# Substitutions in a minibinder against UDP-N-acetylglucosamine kinase

The target is a bacterial UDP-N-acetylglucosamine kinase, or possibly one domain of it. The site is a mostly helical surface with adjoining strand and loop residues, and it mixes nonpolar and charged side chains.

Target sequence: MIFLLGGPPRVGKSIISREIQQKHTVSVVSTDTLGAVLENVLSPEATPDLFVFGKFHEMPMAERVKLIMKDPAELISYVRKESYVVWKAVEAFIRRENDEGRDILIEGVAILPELMGQLEDIPHRVVFIGNQGENHKENIKKSAEENEYDWMRGVSNRYIGAFAVFVKRMSGYIEQETMKYGFKYIEMDKELFGDVTEEVMKSLGLSTS

Starting binder, a 63-residue helical minibinder: SSFPELIELAVAITKLIAVMSKKFDKNASEAAVLNLARDMKNAGMTNEEIIKELRKLREKYKQ

Predicted starting complex, target first:
Amino acid sequence: MIFLLGGPPRVGKSIISREIQQKHTVSVVSTDTLGAVLENVLSPEATPDLFVFGKFHEMPMAERVKLIMKDPAELISYVRKESYVVWKAVEAFIRRENDEGRDILIEGVAILPELMGQLEDIPHRVVFIGNQGENHKENIKKSAEENEYDWMRGVSNRYIGAFAVFVKRMSGYIEQETMKYGFKYIEMDKELFGDVTEEVMKSLGLSTS
Amino acid sequence: SSFPELIELAVAITKLIAVMSKKFDKNASEAAVLNLARDMKNAGMTNEEIIKELRKLREKYKQ
Repeated sequence: MIFLLGGPPRVGKSIISREIQQKHTVSVVSTDTLGAVLENVLSPEATPDLFVFGKFHEMPMAERVKLIMKDPAELISYVRKESYVVWKAVEAFIRRENDEGRDILIEGVAILPELMGQLEDIPHRVVFIGNQGENHKENIKKSAEENEYDWMRGVSNRYIGAFAVFVKRMSGYIEQETMKYGFKYIEMDKELFGDVTEEVMKSLGLSTS
Repeated sequence: SSFPELIELAVAITKLIAVMSKKFDKNASEAAVLNLARDMKNAGMTNEEIIKELRKLREKYKQ
């Protein structure tokens, strides 16, 4: 069985996926890993859409904040462009795992509601999560302080605030897209993170006990 | 190299990372497999040869 967990960056996909992996002994793969691998084998000349978000990160931090705060929808379009390239690898991966009869959970930003129609011919289960809560800035900051390898460690408070605005806007976009295409959306703005993990497992048809 | 061929290479690399990440740190597994694939390419191996070697290593690490 193919299990899919989509949603914006930093909404808890990786944490939930680790808990599912531990409880159900299912293999987990991130679309971020596939994206990083693709960046090592593809060129900007051949696949410019894969590198749009990388070019955004080359901008001075103050310019990145200004762009996010002025038009977060433009940043969503960059994520979608990158996701369309990464999804080609994700789909190929899914089809190979399905042909081999393996249970796998794939989580990541490249799992978009608009792309799920490409899997209509194979068994799969999908859920999307987002965070539209007002506390997301503090959650990002706390997570970065607890992990020395977190790339958000050492960025400005203003950038963390702008990124939280982006995540909130992208979460709203994903919620709207899930309603349009008929998929489940789970809001992470809840007091108990464990309750969200159980709801995700239930939506994927995985035992919560 | 064609786009479909490079997708198959990316799939083979990602599958080996997934198997290794069960026993080892995920970031260390990513770095090790990407460095291995790069070394094979620098040694003049074709993408098809690299894919075959990565599949052999994946089967070895499953045990």

All structures and binding outcomes here are computed predictions, not measurements. Each round modifies the running best and is compared with it.

## Round 1: L6F and E8Q

In the binder's first helix, L6F replaces a leucine lying against target Val41 and Leu42, and E8Q neutralizes a glutamate paired with target Arg96. The variant ranks far worse, so the starting design stays. No reliable complex emerges. Crowding by the ring or loss of the salt bridge could be responsible.

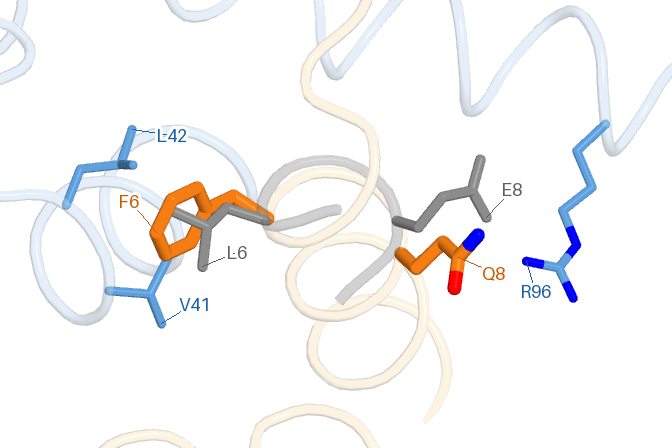
L6F and E8Q near target Val41, Leu42 and Arg96, with old side chains in gray, new ones in orange and target residues in blue. These views use one predicted model apiece and draw its polar contacts as dashes; only those that persist from model to model count as bonds in the text.

## Round 2: I13Q and K22E

I13Q changes a residue touching target Val37, while K22E reverses the charge of one hydrogen-bonded to target Ser27. Predicted affinity is far higher, and both substitutions are carried forward. The old contacts survive, Glu22 gains a salt bridge to target Arg102, and binder Arg58 pairs with target Glu97 and Glu100. Better charge matching is a plausible cause, though neither substitution is tested alone.

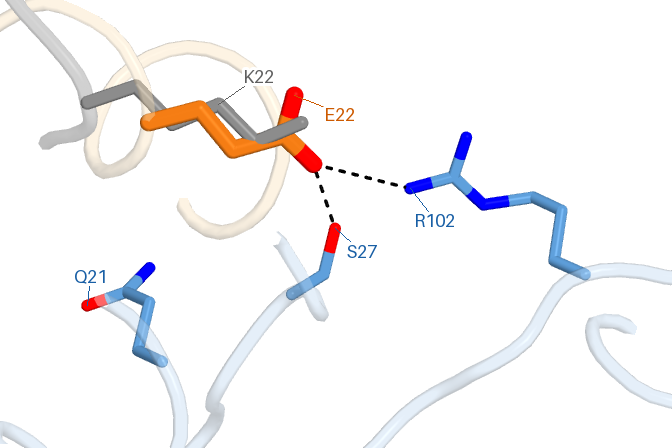
K22E with target Gln21, Ser27 and Arg102.

## Round 3: V11M

V11M lengthens a side chain resting on target Ala92 and Phe93. The modelled interface deteriorates, and valine stays. Methionine touches Phe93 and Arg96 but leaves Ala92, while binder Lys15 and Glu22 lose their links to target Glu100 and Ser27, respectively. A compact side chain probably seats the helix better.

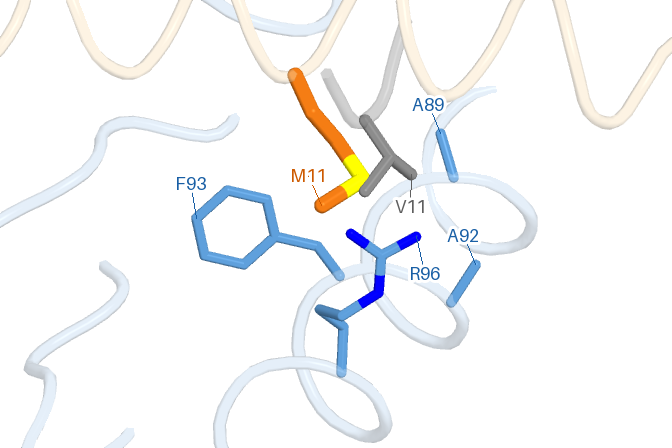
V11M beside target Ala89, Ala92, Phe93 and Arg96.

## Round 4: I7E

I7E puts an acid where isoleucine meets target Lys88 and Ala89. The predicted loss is large, and the variant is dropped. It cannot be placed reliably on the target. Despite the nearby lysine, the likely problem is the cost of stripping water from a carboxylate at a nonpolar contact.

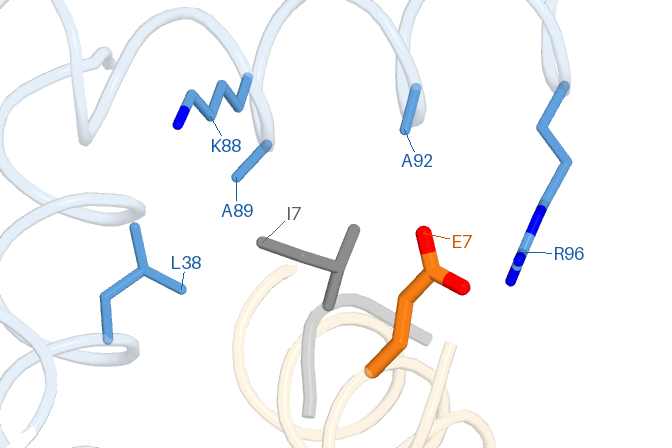
I7E with target Leu38, Lys88, Ala89, Ala92 and Arg96.

## Round 5: I7V and I17L

I7V shortens the same isoleucine beside target Lys88 and Ala89, and I17L moves the branch point of a residue touching target Thr33. Together they are expected to hurt badly, and neither is kept. The binding mode is uncertain, so contacts offer no explanation. Both replacements are hydrophobic, suggesting that size or shape matters in at least one place.

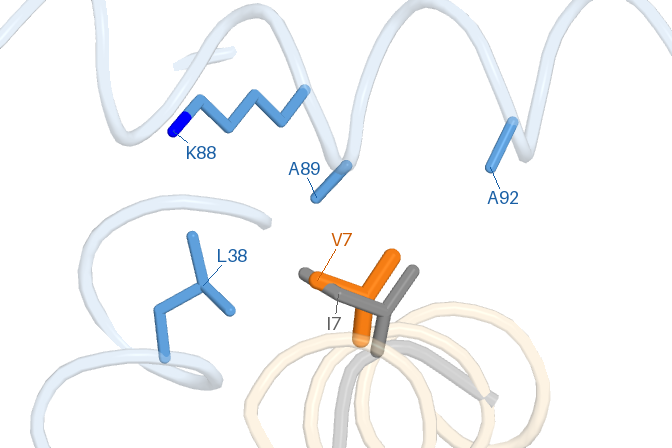
I7V near target Leu38, Lys88, Ala89 and Ala92.

## Round 6: E8K and E30Q

E8K reverses the charge paired with target Arg96. In the binder's second helix, E30Q neutralizes a hydrogen-bond partner of target Thr33. Predicted affinity is far lower, leaving the running best unchanged. There is no dependable bound structure to inspect, but repulsion between Lys8 and Arg96 is a reasonable suspect.

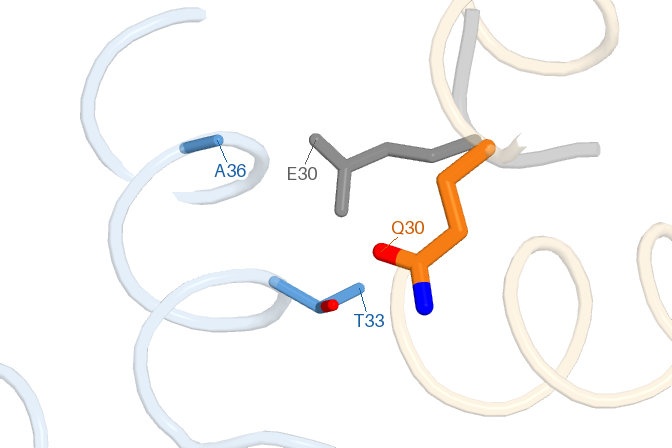
E30Q near target Thr33 and Ala36, with the variant superimposed on the earlier design's pose.

## Round 7: L6I and A10L

L6I reshapes the contact with target Val41 and Leu42, and A10L enlarges an alanine facing target Leu38. This pair ranks worse and is set aside. Leu10 reaches target Leu34, Val37, Leu38 and Ala89, yet Ile6 only grazes Val41, and binder Phe3 and Ile7 lose contacts. Added bulk may come at the expense of packing near the start of the helix.

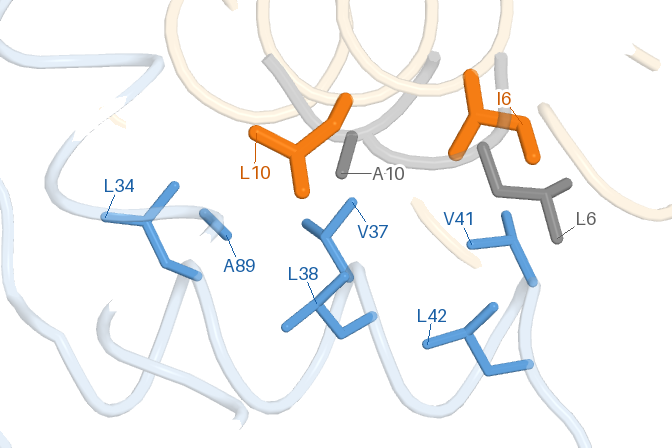
A10L and L6I with target Leu34, Val37, Leu38, Val41, Leu42 and Ala89.

## Round 8: L6V and T14I

L6V trims the leucine on target Val41 and Leu42, while T14I replaces a threonine against target Leu34 and Phe93. The modelled interface deteriorates sharply, so both are discarded. Ile14 adds target Val29 and Thr33, but Val6 retains only Val41, and binder Phe3, Ala10 and Val11 lose contacts. Shrinking one position while enlarging another may unsettle the helix.

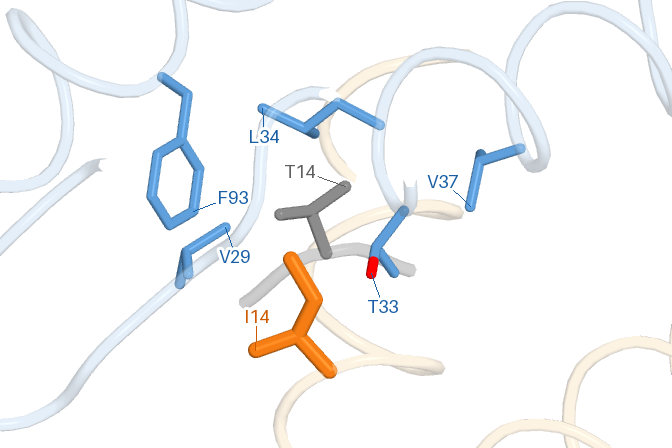
T14I among target Val29, Thr33, Leu34, Val37 and Phe93.

## Round 9: T14V and K26F

T14V swaps a hydroxyl for a methyl beside target Leu34 and Phe93. K26F replaces a lysine that only brushes target Ser30, Thr33 and Glu107. The result is a large predicted loss, and neither is retained. Val14 adds target Val29, Phe26 meets target Arg18, and the binder shifts, giving up contacts with target Leu38, Leu42 and Ala92. Either new nonpolar group might encourage the displacement.

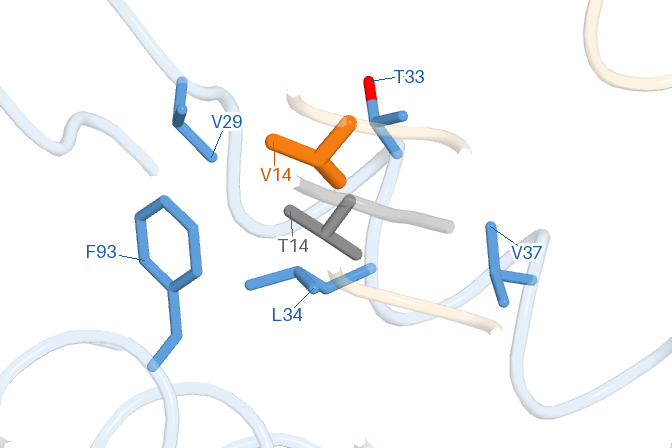
T14V with target Val29, Thr33, Leu34, Val37 and Phe93.

## Round 10: V11E and E30R

V11E introduces charge against target Ala92 and Phe93, and E30R reverses it at the hydrogen bond to target Thr33. The design ranks far worse and is dropped. Arg30 still bonds to Thr33. Glu11 pairs with target Arg96 but sits near target Glu97, while binder Glu8 loses its own bridge to Arg96. The new salt bridge seems merely to replace an old one, with repulsion added.

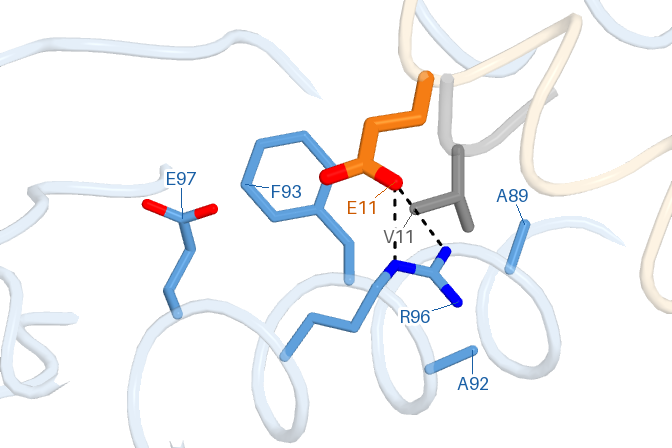
V11E beside target Ala89, Ala92, Phe93, Arg96 and Glu97.

## Round 11: L34S

In the binder's second helix, L34S replaces a leucine touching target Ala36, Val37 and Asn40. The predicted gain is large, making this the running best. Ser34 hydrogen-bonds to Asn40, although binder Lys15 loses its bridge to target Glu97. A small polar group probably suits the asparagine's amide better than a bulky hydrocarbon does.

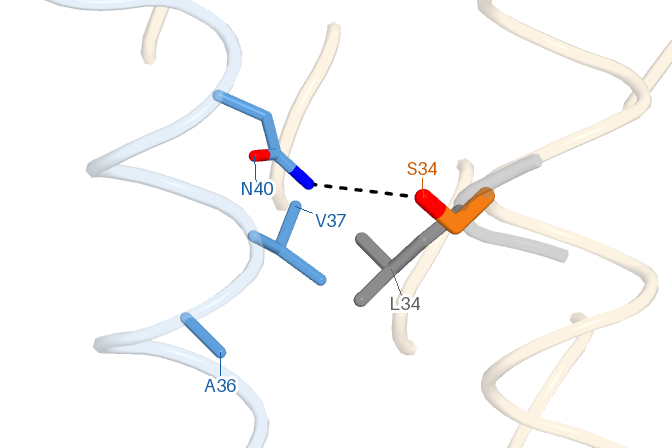
L34S with target Ala36, Val37 and Asn40.

## Round 12: K15Q and A18V

K15Q neutralizes a lysine that lies along target Phe93, Arg96 and Glu97 and pairs with Glu100. A18V enlarges an alanine whose backbone hydrogen-bonds to target Ser27. The modelled interface improves, and both join the running best. Gln15 hydrogen-bonds to Glu97, and Val18 nestles against target Val29 and Phe93. Together these contacts apparently outweigh the lost salt bridges, including that from binder Glu22 to target Arg102.

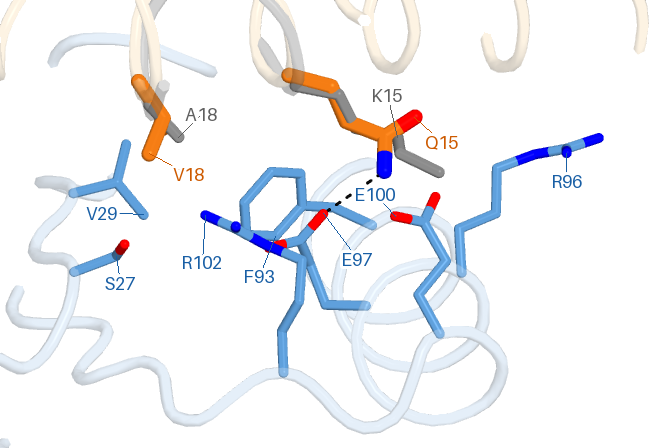
K15Q and A18V with target Ser27, Val29, Phe93, Arg96, Glu97, Glu100 and Arg102.

## Round 13: F3E

F3E removes a ring resting on target Leu42, Thr47 and Lys88. Predicted affinity is essentially unchanged, and phenylalanine stays. Glu3 forms a salt bridge with Lys88, which may roughly offset the lost packing.

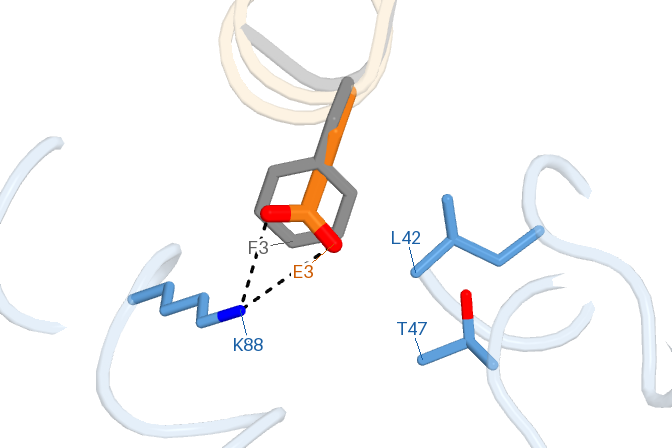
F3E near target Leu42, Thr47 and Lys88.

## Round 14: Q15E and V18E

Q15E charges the glutamine bonded to target Glu97, and V18E charges the contact with target Val29 and Phe93. The combination is expected to hurt severely and is not kept. Glu15 and Glu18 pair with target Arg96 and Arg102, respectively, but both lie near Glu97. That repulsion, the lost contact between position 18 and Phe93, and the broken salt bridge of binder Glu8 may all contribute.

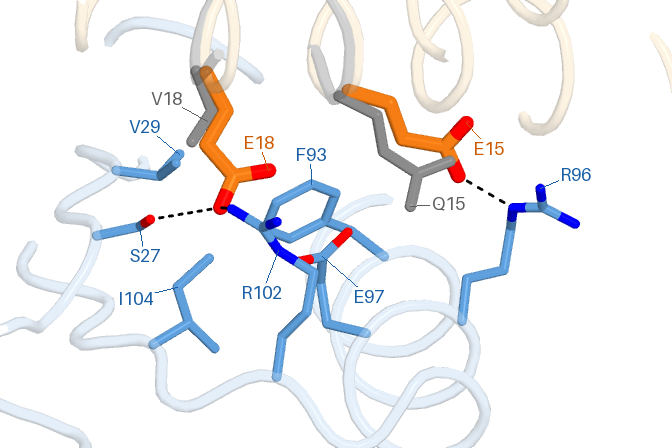
V18E and Q15E with target Ser27, Val29, Phe93, Arg96, Glu97, Arg102 and Ile104.

## Round 15: A10Q and I17L

A10Q extends the alanine facing target Leu38, and I17L alters the branching against target Thr33. Predicted affinity is much lower, so the running best stands. Gln10 hydrogen-bonds to the backbone of target Leu34, but Leu17 scarcely reaches Thr33, and binder Glu30 loses its hydrogen bond there. Position 10 may have little room, as round 7 also suggests, though Leu17 could equally be responsible.

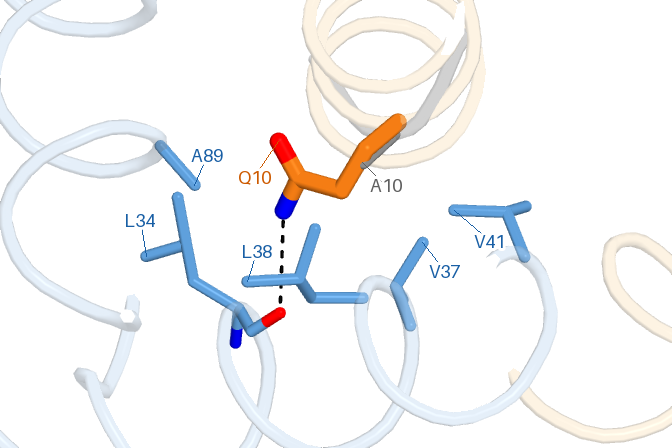
A10Q among target Leu34, Val37, Leu38, Val41 and Ala89.

## Round 16: I17Q and R55Y

I17Q makes the residue on target Thr33 polar. In the binder's third helix, R55Y removes a positive charge near target Arg96. The variant ranks worse and is set aside. Tyr55 hydrogen-bonds to Arg96 and binder Glu22 regains target Arg102, but Gln17 only skims target Thr33 and Val37, and binder Ser34 loses its bond to target Asn40. These losses probably outweigh the charge relief.

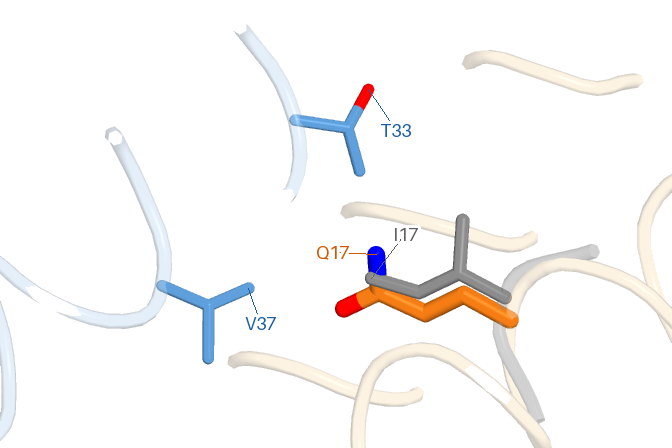
I17Q beside target Thr33 and Val37.

## The final design

The best design overall comes from round 12 and carries I13Q, K15Q, A18V, K22E and L34S. It ranks far better than the start, with a confidently predicted interface.

Final sequence: SSFPELIELAVAQTQLIVVMSEKFDKNASEAAVSNLARDMKNAGMTNEEIIKELRKLREKYKQ

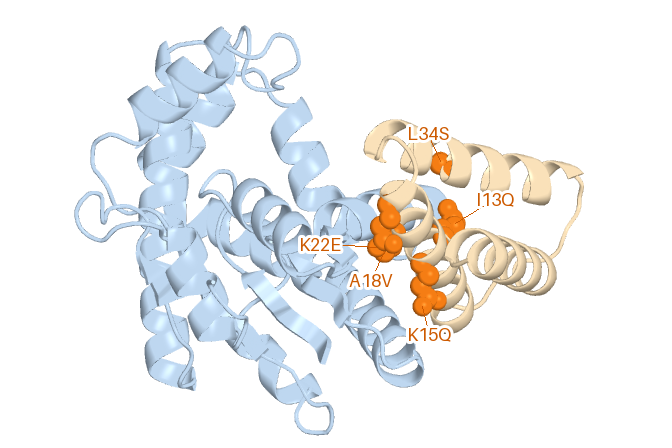
The final complex, with the target in pale blue, the binder in pale orange and side chains that differ from the start as orange spheres.

## What this target wants from a binder

The predictions favor a closely fitted, largely nonpolar face on the binder's first helix. Single substitutions support hydrophobic Ile7 against target Lys88 and Ala89, and compact Val11 against target Ala92 and Phe93. Binder Leu6, small Ala10, Thr14 and Ile17 also appear worth keeping, as do Glu8 opposite target Arg96 and Glu30 opposite target Thr33, although that evidence comes from paired substitutions. Position 3 accepts either phenylalanine or glutamate.

Around this face, the clearest predicted preference is a small hydrogen-bonding residue at binder position 34, facing target Asn40. Binder Gln13 with Glu22, and neutral Gln15 with nonpolar Val18, are favored as pairs.

The predictions argue against longer side chains at binder positions 10 and 11, an acid at position 7, and acids close to target Glu97. New contacts tend not to be favored when they displace the packing and salt bridges already present along the helix.